Scientist: The target is a helix-turn-helix protein from Algoriphagus: MNHFILTESKRIEEIQTKLVQIESILLQTKTGLPNLLRTSEIKKILKIKDSTLATLRSNGTLPFVKIAGTIYYREEDIQNLIEKNYSGNDN

The starting nanobody, numbered sequentially rather than by an antibody scheme, is: DVQLVESGGGVVQPGGSLRLSCVASGYPIGGYVMGWYRQAPGKEREKVAHILPLGRIRYADSAKGRFTISRDESKNTVYLQMNSLRPEDTAAYYCRAFRVSDGANYWGQGTLVTVSS

Predicted starting complex, target first:
């Protein structure tokens, strides 16, 4: 009984590891550009108002990319912002 | 209010594996930083791993290479796959949901993991 459970757990772990590796390879080969998010997506993720987002842009806290008058944000920069403001020890 | 319920804890031998689950209810977890923490008897609670809303993952040094955090938004669930378990991994394991924008912060009641020979 315990031998079967342990064996299946190791199989599942191996499959999960391979799936993560395959996904990473596919993402690398699929785009040569960073993932970009628009204002509507950022507001959903961060739950903030337009005025707050504008302040973050203007004070340099959140980098952005402007293409043909439209503002985009790199996914990496949003994750950096979230991580800087994450309290890891709060109760 | 978000409610978090952990499960999957138990007693295992050194070198064994466990998968912890944290089912959230009351609100979708997609906007939260989801984390696993643990507290051994007589010790301070410590972070084990977290996953950000956009998928960035961080592990404590003690967990790297052995533990894997993941989530399934369709089931509103976060997982911690724990492999190669050691006696020092014995602790109560807690799920945490934290939202940066308003500081909303929720903890589960915990699930006990015991690793003993």
């Amino acid at each position: 009984m315990n031998h079967f459970i342990l064996t299946e757990s190791k199989r599942i772990e191996e499959i999960q590891t391979k799936l993560v590796q395959i996904e990473s390879i596919l993402l690398q080969t699929k785009t040569g550009l960073p993932n970009l998010l628009r204002t509507s997506e950022i507001k959903k993720i961060l739950k903030i108002k337009d005025s707050t987002l504008a302040t973050l842009r203007s004070n340099g806290t959140l980098p952005f990319v402007k293409i043909a008058g439209t503002i985009y944000y790199r996914e990496e920069d949003i994750q950096n912002l979230i991580e800087k403001n994450y309290s890891g020890n709060d109760n | 209010d978000v409610q978090l319920v952990e499960s999957g804890g138990g007693v295992v031998q050194p070198g064994g594996s466990l998968r912890l689950s944290c089912v959230a209810s009351g609100y979708p977890i997609g906007g939260y930083v989801m984390g696993w923490y643990r507290q051994a008897p007589g010790k301070e609670r410590e972070k084990v791993a977290h996953i950000l809303p956009l998928g960035r993952i961080r592990y404590a040094d003690s967990a790297k290479g052995r533990f894997t955090i993941s989530r399934d938004e369709s089931k509103n669930t976060v997982y911690l796959q724990m492999n190669s378990l050691r006696p020092e991994d014995t602790a109560a394991y807690y799920c945490r949901a934290f939202r940066v924008s308003d500081g909303a912060n929720y903890w589960g009641q915990g699930t006990l993991v015991t690793v003993s020979s």

Where does it sit?

Colleague: On a mostly helical surface. CDR2 meets the target's hydrophobic Leu37, Ile45, Ile78 and Ile82 and polar Gln79 and Glu83, while CDR3 reaches its Tyr86. All structures and outcomes here are computed predictions, unmeasured, and real binding may differ. Each mutant is compared with the template, the best design so far.

Scientist: Take the nanobody's valine 33 to tyrosine, glycine 55 to isoleucine and arginine 99 to glutamine. The originals respectively rest on target Tyr86 and graze its Gln79 and Lys47.

Colleague: That mutant is inferior by the score, with no reliable placement. The bulkier residues may crowd the interface.

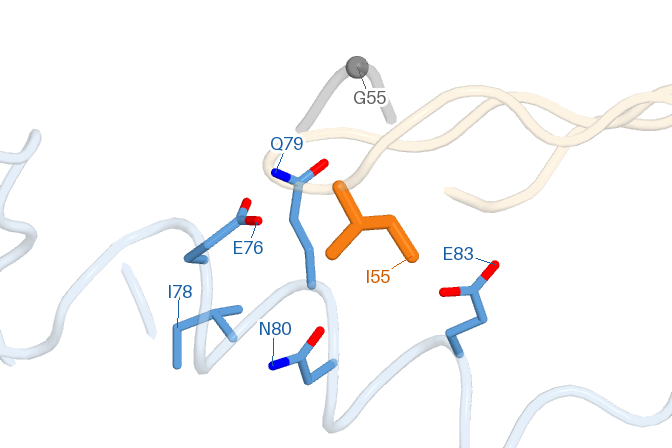
Glycine 55 to isoleucine near target Gln79, with old side chains gray, new ones orange and target residues blue. Dashes in these pictures mark polar contacts in a single prediction; the description keeps to bonds found in a majority of the models.

Scientist: What about leucine 54 to lysine, arginine 58 to glycine and phenylalanine 98 to isoleucine? Leu54 occupies the hydrophobic patch, Arg58 pairs with target Glu83, and Phe98 contacts its Tyr86 and Ser87.

Colleague: Predicted affinity is lower, and the pose is uncertain. Burying a charge while deleting a salt bridge is probably costly.

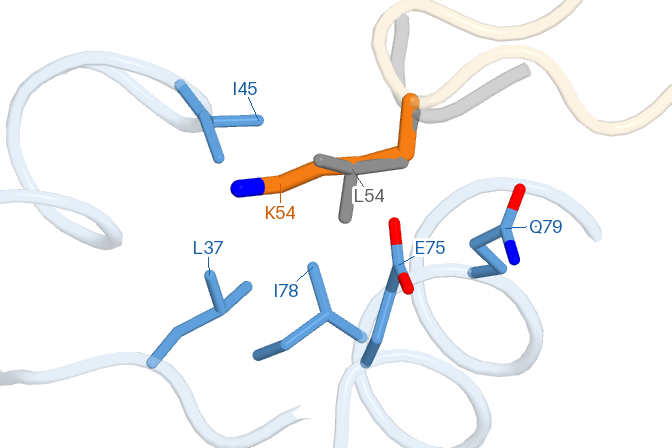
Leucine 54 to lysine among target Leu37, Ile45 and Ile78.

Scientist: And glycine 31 to methionine with leucine 52 to serine? Gly31 skims target Ile45; Leu52 lies against its Gln79, Ile82 and Glu83.

Colleague: The pair is predicted to destabilize the complex, leaving no trustworthy pose. Serine may offer too little nonpolar surface, or methionine may not fit.

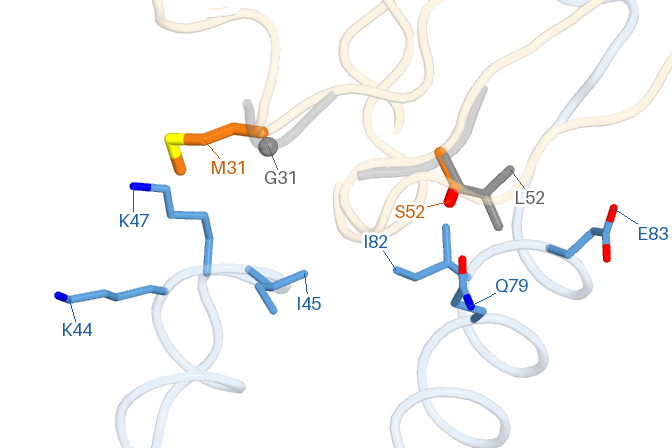
Leucine 52 to serine and glycine 31 to methionine near target Ile82 and Ile45.

Scientist: Suppose we combine leucine 54 to phenylalanine, arginine 56 to lysine, serine 101 to alanine and alanine 104 to glutamate. Besides Leu54's patch, Arg56 bonds to target Gln79, Asn80 and Glu83, and Ser101 to its Leu46 backbone. Ala104 has no steady partner.

Colleague: The modelled interaction gets weaker and its geometry unclear. Lysine may not reproduce arginine's spread of hydrogen bonds, but no mutation is isolated.

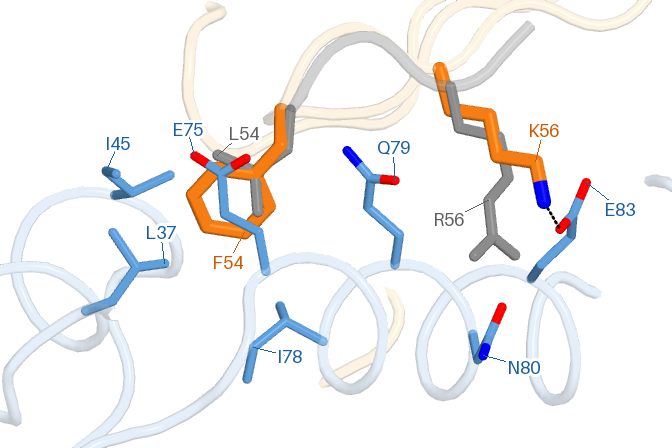
Leucine 54 to phenylalanine and arginine 56 to lysine near target Ile78 and Glu83.

Scientist: Consider tyrosine 27 to phenylalanine, proline 53 to isoleucine, phenylalanine 98 to tyrosine and asparagine 105 to valine. Tyr27 hydrogen-bonds to target Lys47, Pro53 touches its Ile82 and Phe98 its Tyr86; Asn105 is free.

Colleague: These are predicted to diminish binding, without a dependable pose. Losing proline could loosen CDR2, and Phe27 lacks the bonding hydroxyl.

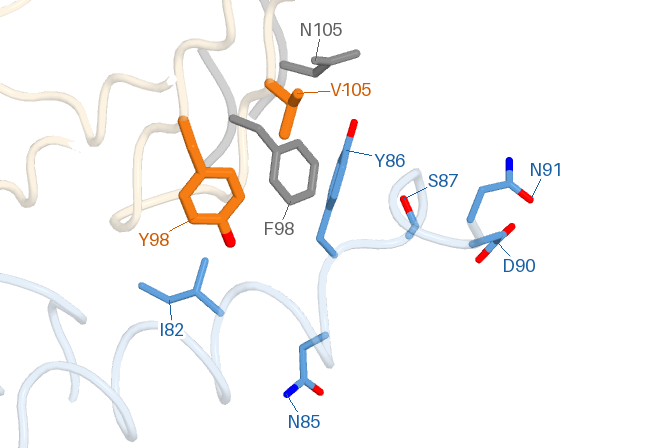
Phenylalanine 98 to tyrosine and asparagine 105 to valine near target Tyr86 and Asp90.

Scientist: How about glycine 31 to valine, glycine 55 to histidine, phenylalanine 98 to asparagine and valine 100 to threonine? The glycines only brush the target, while Phe98 and Val100 cover its Tyr86 and Ile82.

Colleague: Predicted affinity is lower, and no clear pose emerges. Polar replacements probably suit those nonpolar contacts poorly.

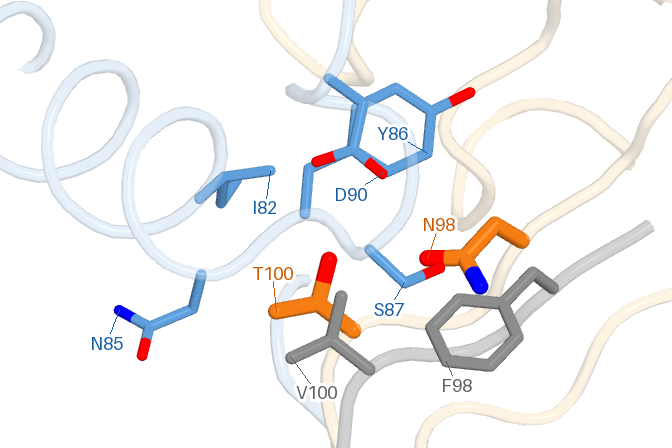
Valine 100 to threonine and phenylalanine 98 to asparagine near target Ile82 and Tyr86.

Scientist: What of arginine 96 to isoleucine with asparagine 105 to arginine? Arg96 hydrogen-bonds to target Tyr86 and the Ser87 backbone; Asn105 has no lasting contact.

Colleague: This mutant is superior by the score and becomes the template. Ile96 hardly meets Tyr86, but Arg105 lies along target Tyr86 and Asn89, bonding to their backbones. The nanobody's own Lys47 also reaches Tyr86, though its Tyr37 loses a bond there. Arginine's reach from 105 may outweigh the losses.

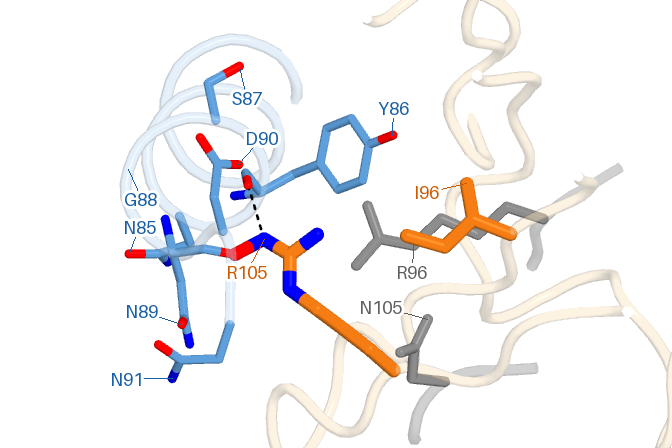
Asparagine 105 to arginine and arginine 96 to isoleucine near target Tyr86 and Asn89.

Scientist: Take glycine 30 to valine, leucine 54 to phenylalanine and phenylalanine 98 to tryptophan. Gly30 lacks a partner, Leu54 sits in the patch, and Phe98 now meets target Asn85 and Tyr86.

Colleague: Predicted affinity is about the same, so the template stays. Val30 reaches target Ile45, Phe54 adds its Leu46, and Trp98 keeps the same neighbors. Hydrogen bonds lost from the nanobody's Lys47 and Arg105 may offset the gains.

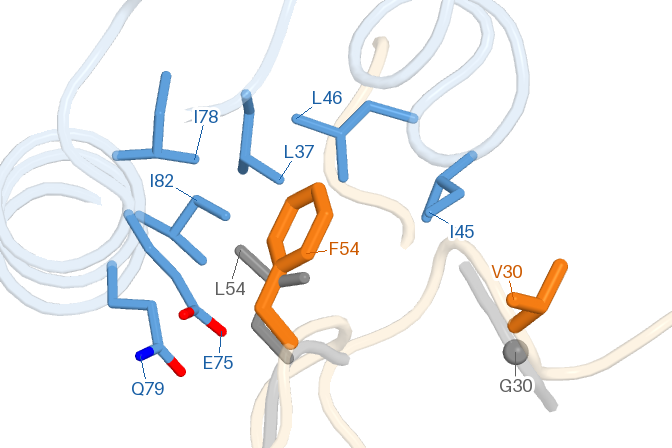
Leucine 54 to phenylalanine and glycine 30 to valine near target Ile45 and Leu46.

Scientist: And leucine 54 to methionine, arginines 56 and 58 to leucine, and phenylalanine 98 to alanine? That alters the patch contact, the salt bridges to target Glu76 and Glu83, and the ring against its Tyr86.

Colleague: The modelled interaction gets far weaker, with no credible placement. Leucines cannot pair with glutamates, and alanine probably leaves a gap.

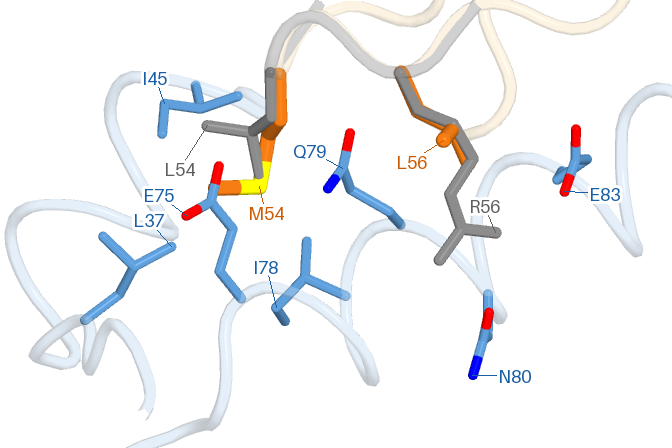
Leucine 54 to methionine and arginine 56 to leucine near target Ile78 and Glu83.

Scientist: What about just glycine 30 to valine and phenylalanine 98 to tryptophan, at the free position and the one beside target Asn85 and Tyr86?

Colleague: That is inferior by the score. Trp98 keeps those neighbors, but Val30 only grazes target Ile45. Since the same pair breaks even alongside Phe54, that ring appears to help in this setting.

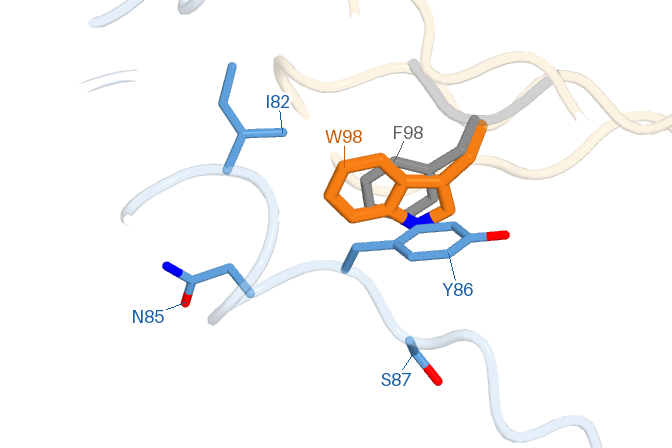
Phenylalanine 98 to tryptophan beside target Asn85 and Tyr86.

Scientist: Consider glycine 31 to leucine, proline 53 to asparagine, leucine 54 to aspartate and isoleucine 96 to valine. Pro53 and Leu54 cover the target's hydrophobic residues; the others skim its Ile45 and Tyr86.

Colleague: They are predicted to destabilize the complex greatly, and the pose is unresolved. Aspartate would likely sit among nonpolar side chains, close to the target's similarly charged Glu75.

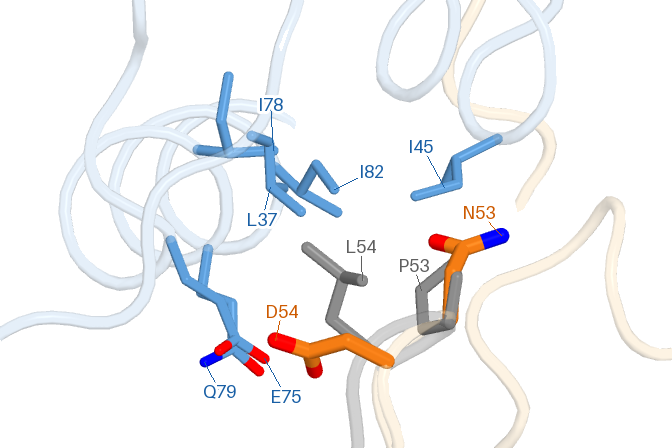
Leucine 54 to aspartate and proline 53 to asparagine near target Glu75 and Ile82.

Scientist: And leucine 54 to histidine, in that patch, with isoleucine 96 to glutamine, at the edge of target Tyr86?

Colleague: Predicted affinity is much lower, with no convincing pose. Histidine may be too polar for the patch, though glutamine could contribute.

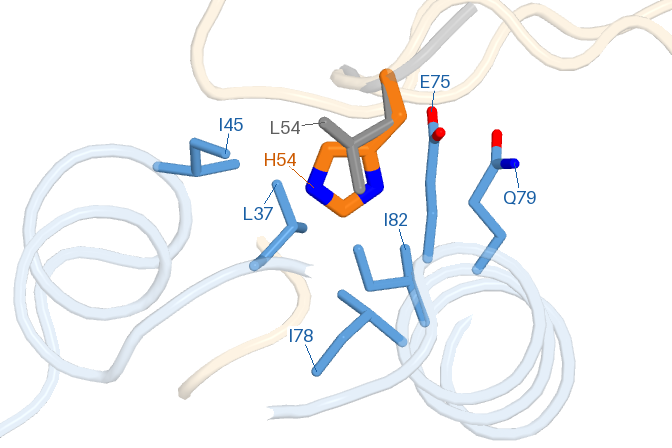
Leucine 54 to histidine among target Leu37, Ile45 and Ile78.

Scientist: Suppose tyrosine 32 to phenylalanine joins leucine 54 to phenylalanine and phenylalanine 98 to tryptophan. Tyr32 has no steady contact; the others face the patch and target Tyr86.

Colleague: The modelled interaction is essentially unchanged, and the template stands. Phe32 stays uninvolved, while Phe54 adds target Leu46 and Ile82. The nanobody's Lys47 loses its contacts, perhaps cancelling that gain.

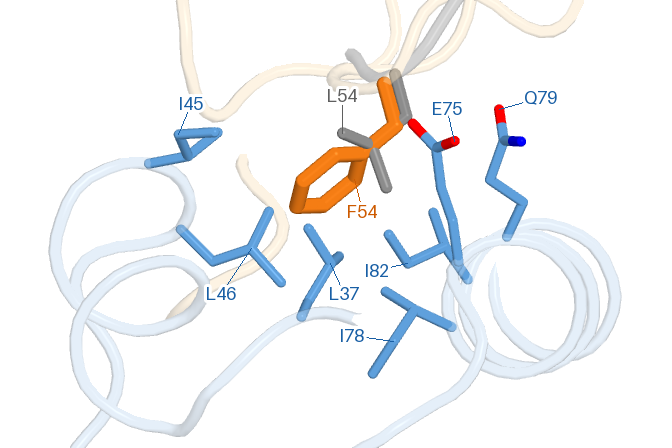
Leucine 54 to phenylalanine near target Leu46 and Ile82.

Scientist: How about glycine 30 to valine, leucine 54 to phenylalanine and isoleucine 96 to glutamate? Gly30 is free, Leu54 lies in the patch, and Ile96 brushes target Tyr86.

Colleague: These are predicted to boost binding, and all enter the template. Val30 meets target Ile45, and Phe54 extends to its Leu46 and Ile82. Glu96 rests against Tyr86 and hydrogen-bonds to it, and nanobody Tyr37 regains its bond there. Fuller packing and polar partners for the tyrosine plausibly work together.

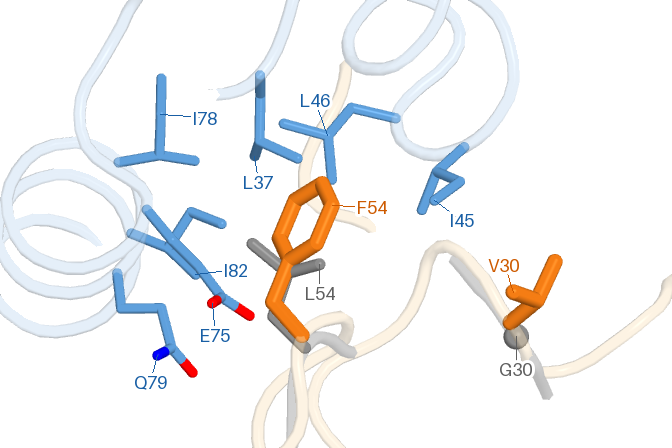
Leucine 54 to phenylalanine and glycine 30 to valine near target Ile45 and Ile82.

Scientist: Take valine 33 to tryptophan, arginines 56 and 58 to asparagine, and arginine 105 to alanine. Val33 touches target Tyr86; the arginines form salt bridges with its Glu83 and, for Arg105, now Asp90.

Colleague: The mutant is far inferior by the score and cannot be placed reliably. Removing those positive charges likely leaves the target's acids unpartnered, and tryptophan may crowd Tyr86.

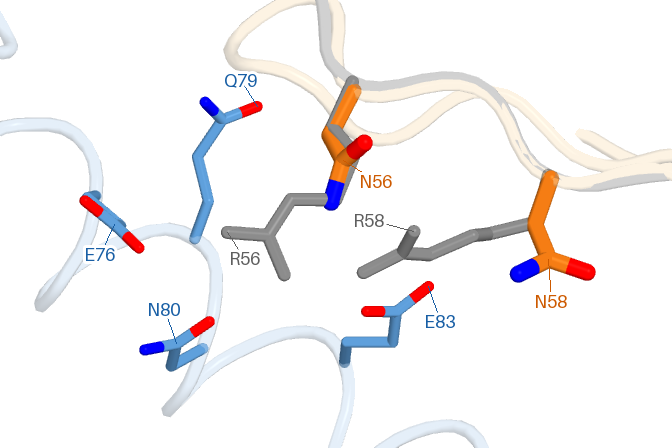
Arginines 56 and 58 to asparagine near target Asn80 and Glu83.

Scientist: What of glycine 55 to aspartate, glutamate 96 to arginine and serine 101 to tyrosine? Gly55's backbone bonds to target Gln79, Glu96 bonds to its Tyr86, and Ser101 now skims its Leu46, Lys47 and Ile48.

Colleague: They are predicted to diminish binding sharply. Arg96 still bonds to Tyr86 and Tyr101 lies on target Leu46 and Lys47, but Asp55 loses the Gln79 bond and nanobody His50 lets go of Glu83. Aspartate may disturb CDR2 on this acidic surface, though the contacts don't fully explain so large a drop.

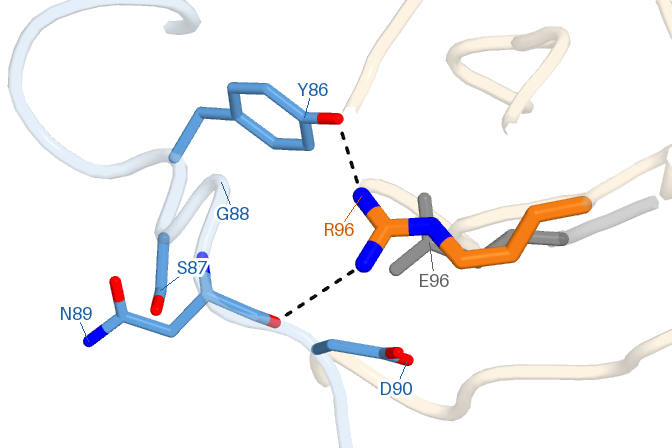
Glutamate 96 to arginine near target Tyr86 and Asn89.

Scientist: And tyrosine 32 to phenylalanine, leucine 52 to valine, phenylalanine 98 to tryptophan and alanine 104 to arginine? Leu52 contacts target Gln79, Ile82 and Glu83, Phe98 contacts its Tyr86, and the others have no regular partner.

Colleague: The modelled interaction gets stronger, making this the template. Val52 keeps leucine's neighbors, Trp98 adds target Asn85, and Phe32 and Arg104 remain free. Phe54's backbone now bonds to Gln79, so valine may let CDR2 settle differently. Tryptophan appears in earlier mutants without an overall gain, so it cannot simply take the credit.

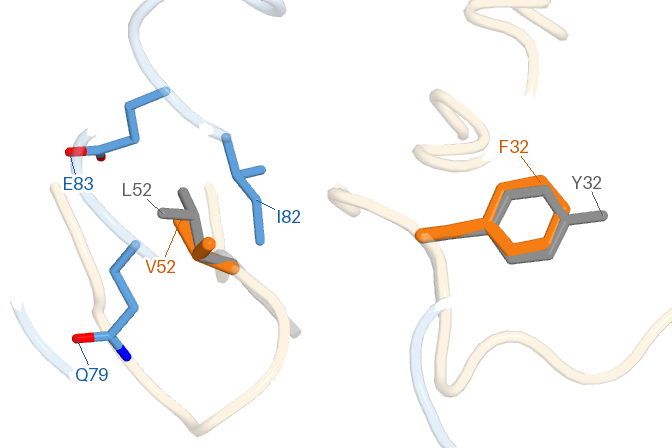
Leucine 52 to valine and tyrosine 32 to phenylalanine, with target Gln79, Ile82 and Glu83.

Scientist: Consider tyrosine 27 to glutamate and arginines 58 and 105 to lysine. Tyr27 now grazes target Lys47, while the arginines pair with its Glu83 and Asp90.

Colleague: Predicted affinity is lower. Glu27 finds no partner and Lys58 keeps its salt bridge, but Lys105 leaves Asp90 for target Asn91. That lost charge pair is a plausible cause.

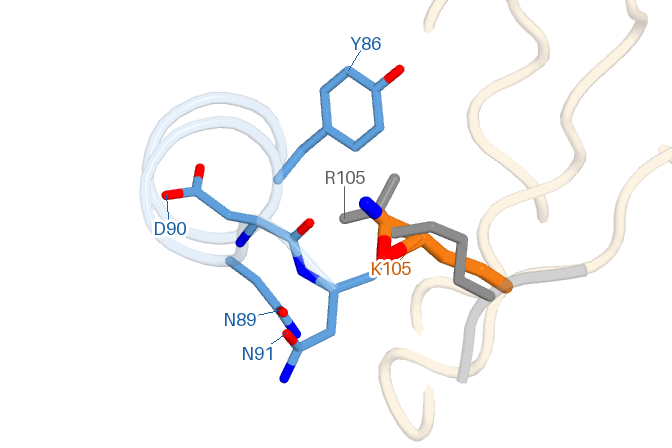
Arginine 105 to lysine near target Asp90 and Asn91.

Scientist: Which design comes out best overall?

Colleague: The template carrying Val30, Phe32, Val52, Phe54, Glu96, Trp98, Arg104 and Arg105. It is far superior to the start by the score, with a moderately confident predicted interface: DVQLVESGGGVVQPGGSLRLSCVASGYPIVGFVMGWYRQAPGKEREKVAHIVPFGRIRYADSAKGRFTISRDESKNTVYLQMNSLRPEDTAAYYCEAWRVSDGRRYWGQGTLVTVSS

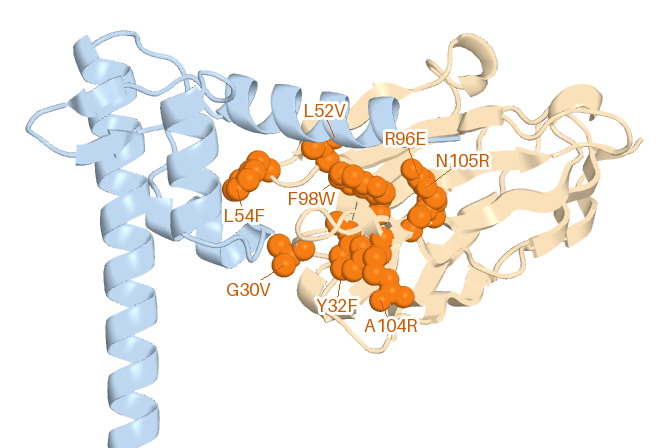
The final complex, with the target pale blue, the nanobody pale orange and changed side chains as orange spheres.

Scientist: So what does this target want?

Colleague: The predictions favor nonpolar cover for its hydrophobic patch: nanobody Phe54, flanked by Val30, Val52, Pro53 and Val100. They favor arginines at 56 and 58 facing target Glu83, and at 105 facing its Asp90. Target Tyr86 suits an aromatic residue at 98, a compact one at 33, and hydrogen bonds from Tyr37 and Glu96.

They disfavor polar or charged residues at 52 to 54, stripping those arginines, and enlarging Gly31, Val33 or Gly55. Because the mutations come in groups, these preferences are inferred from combinations.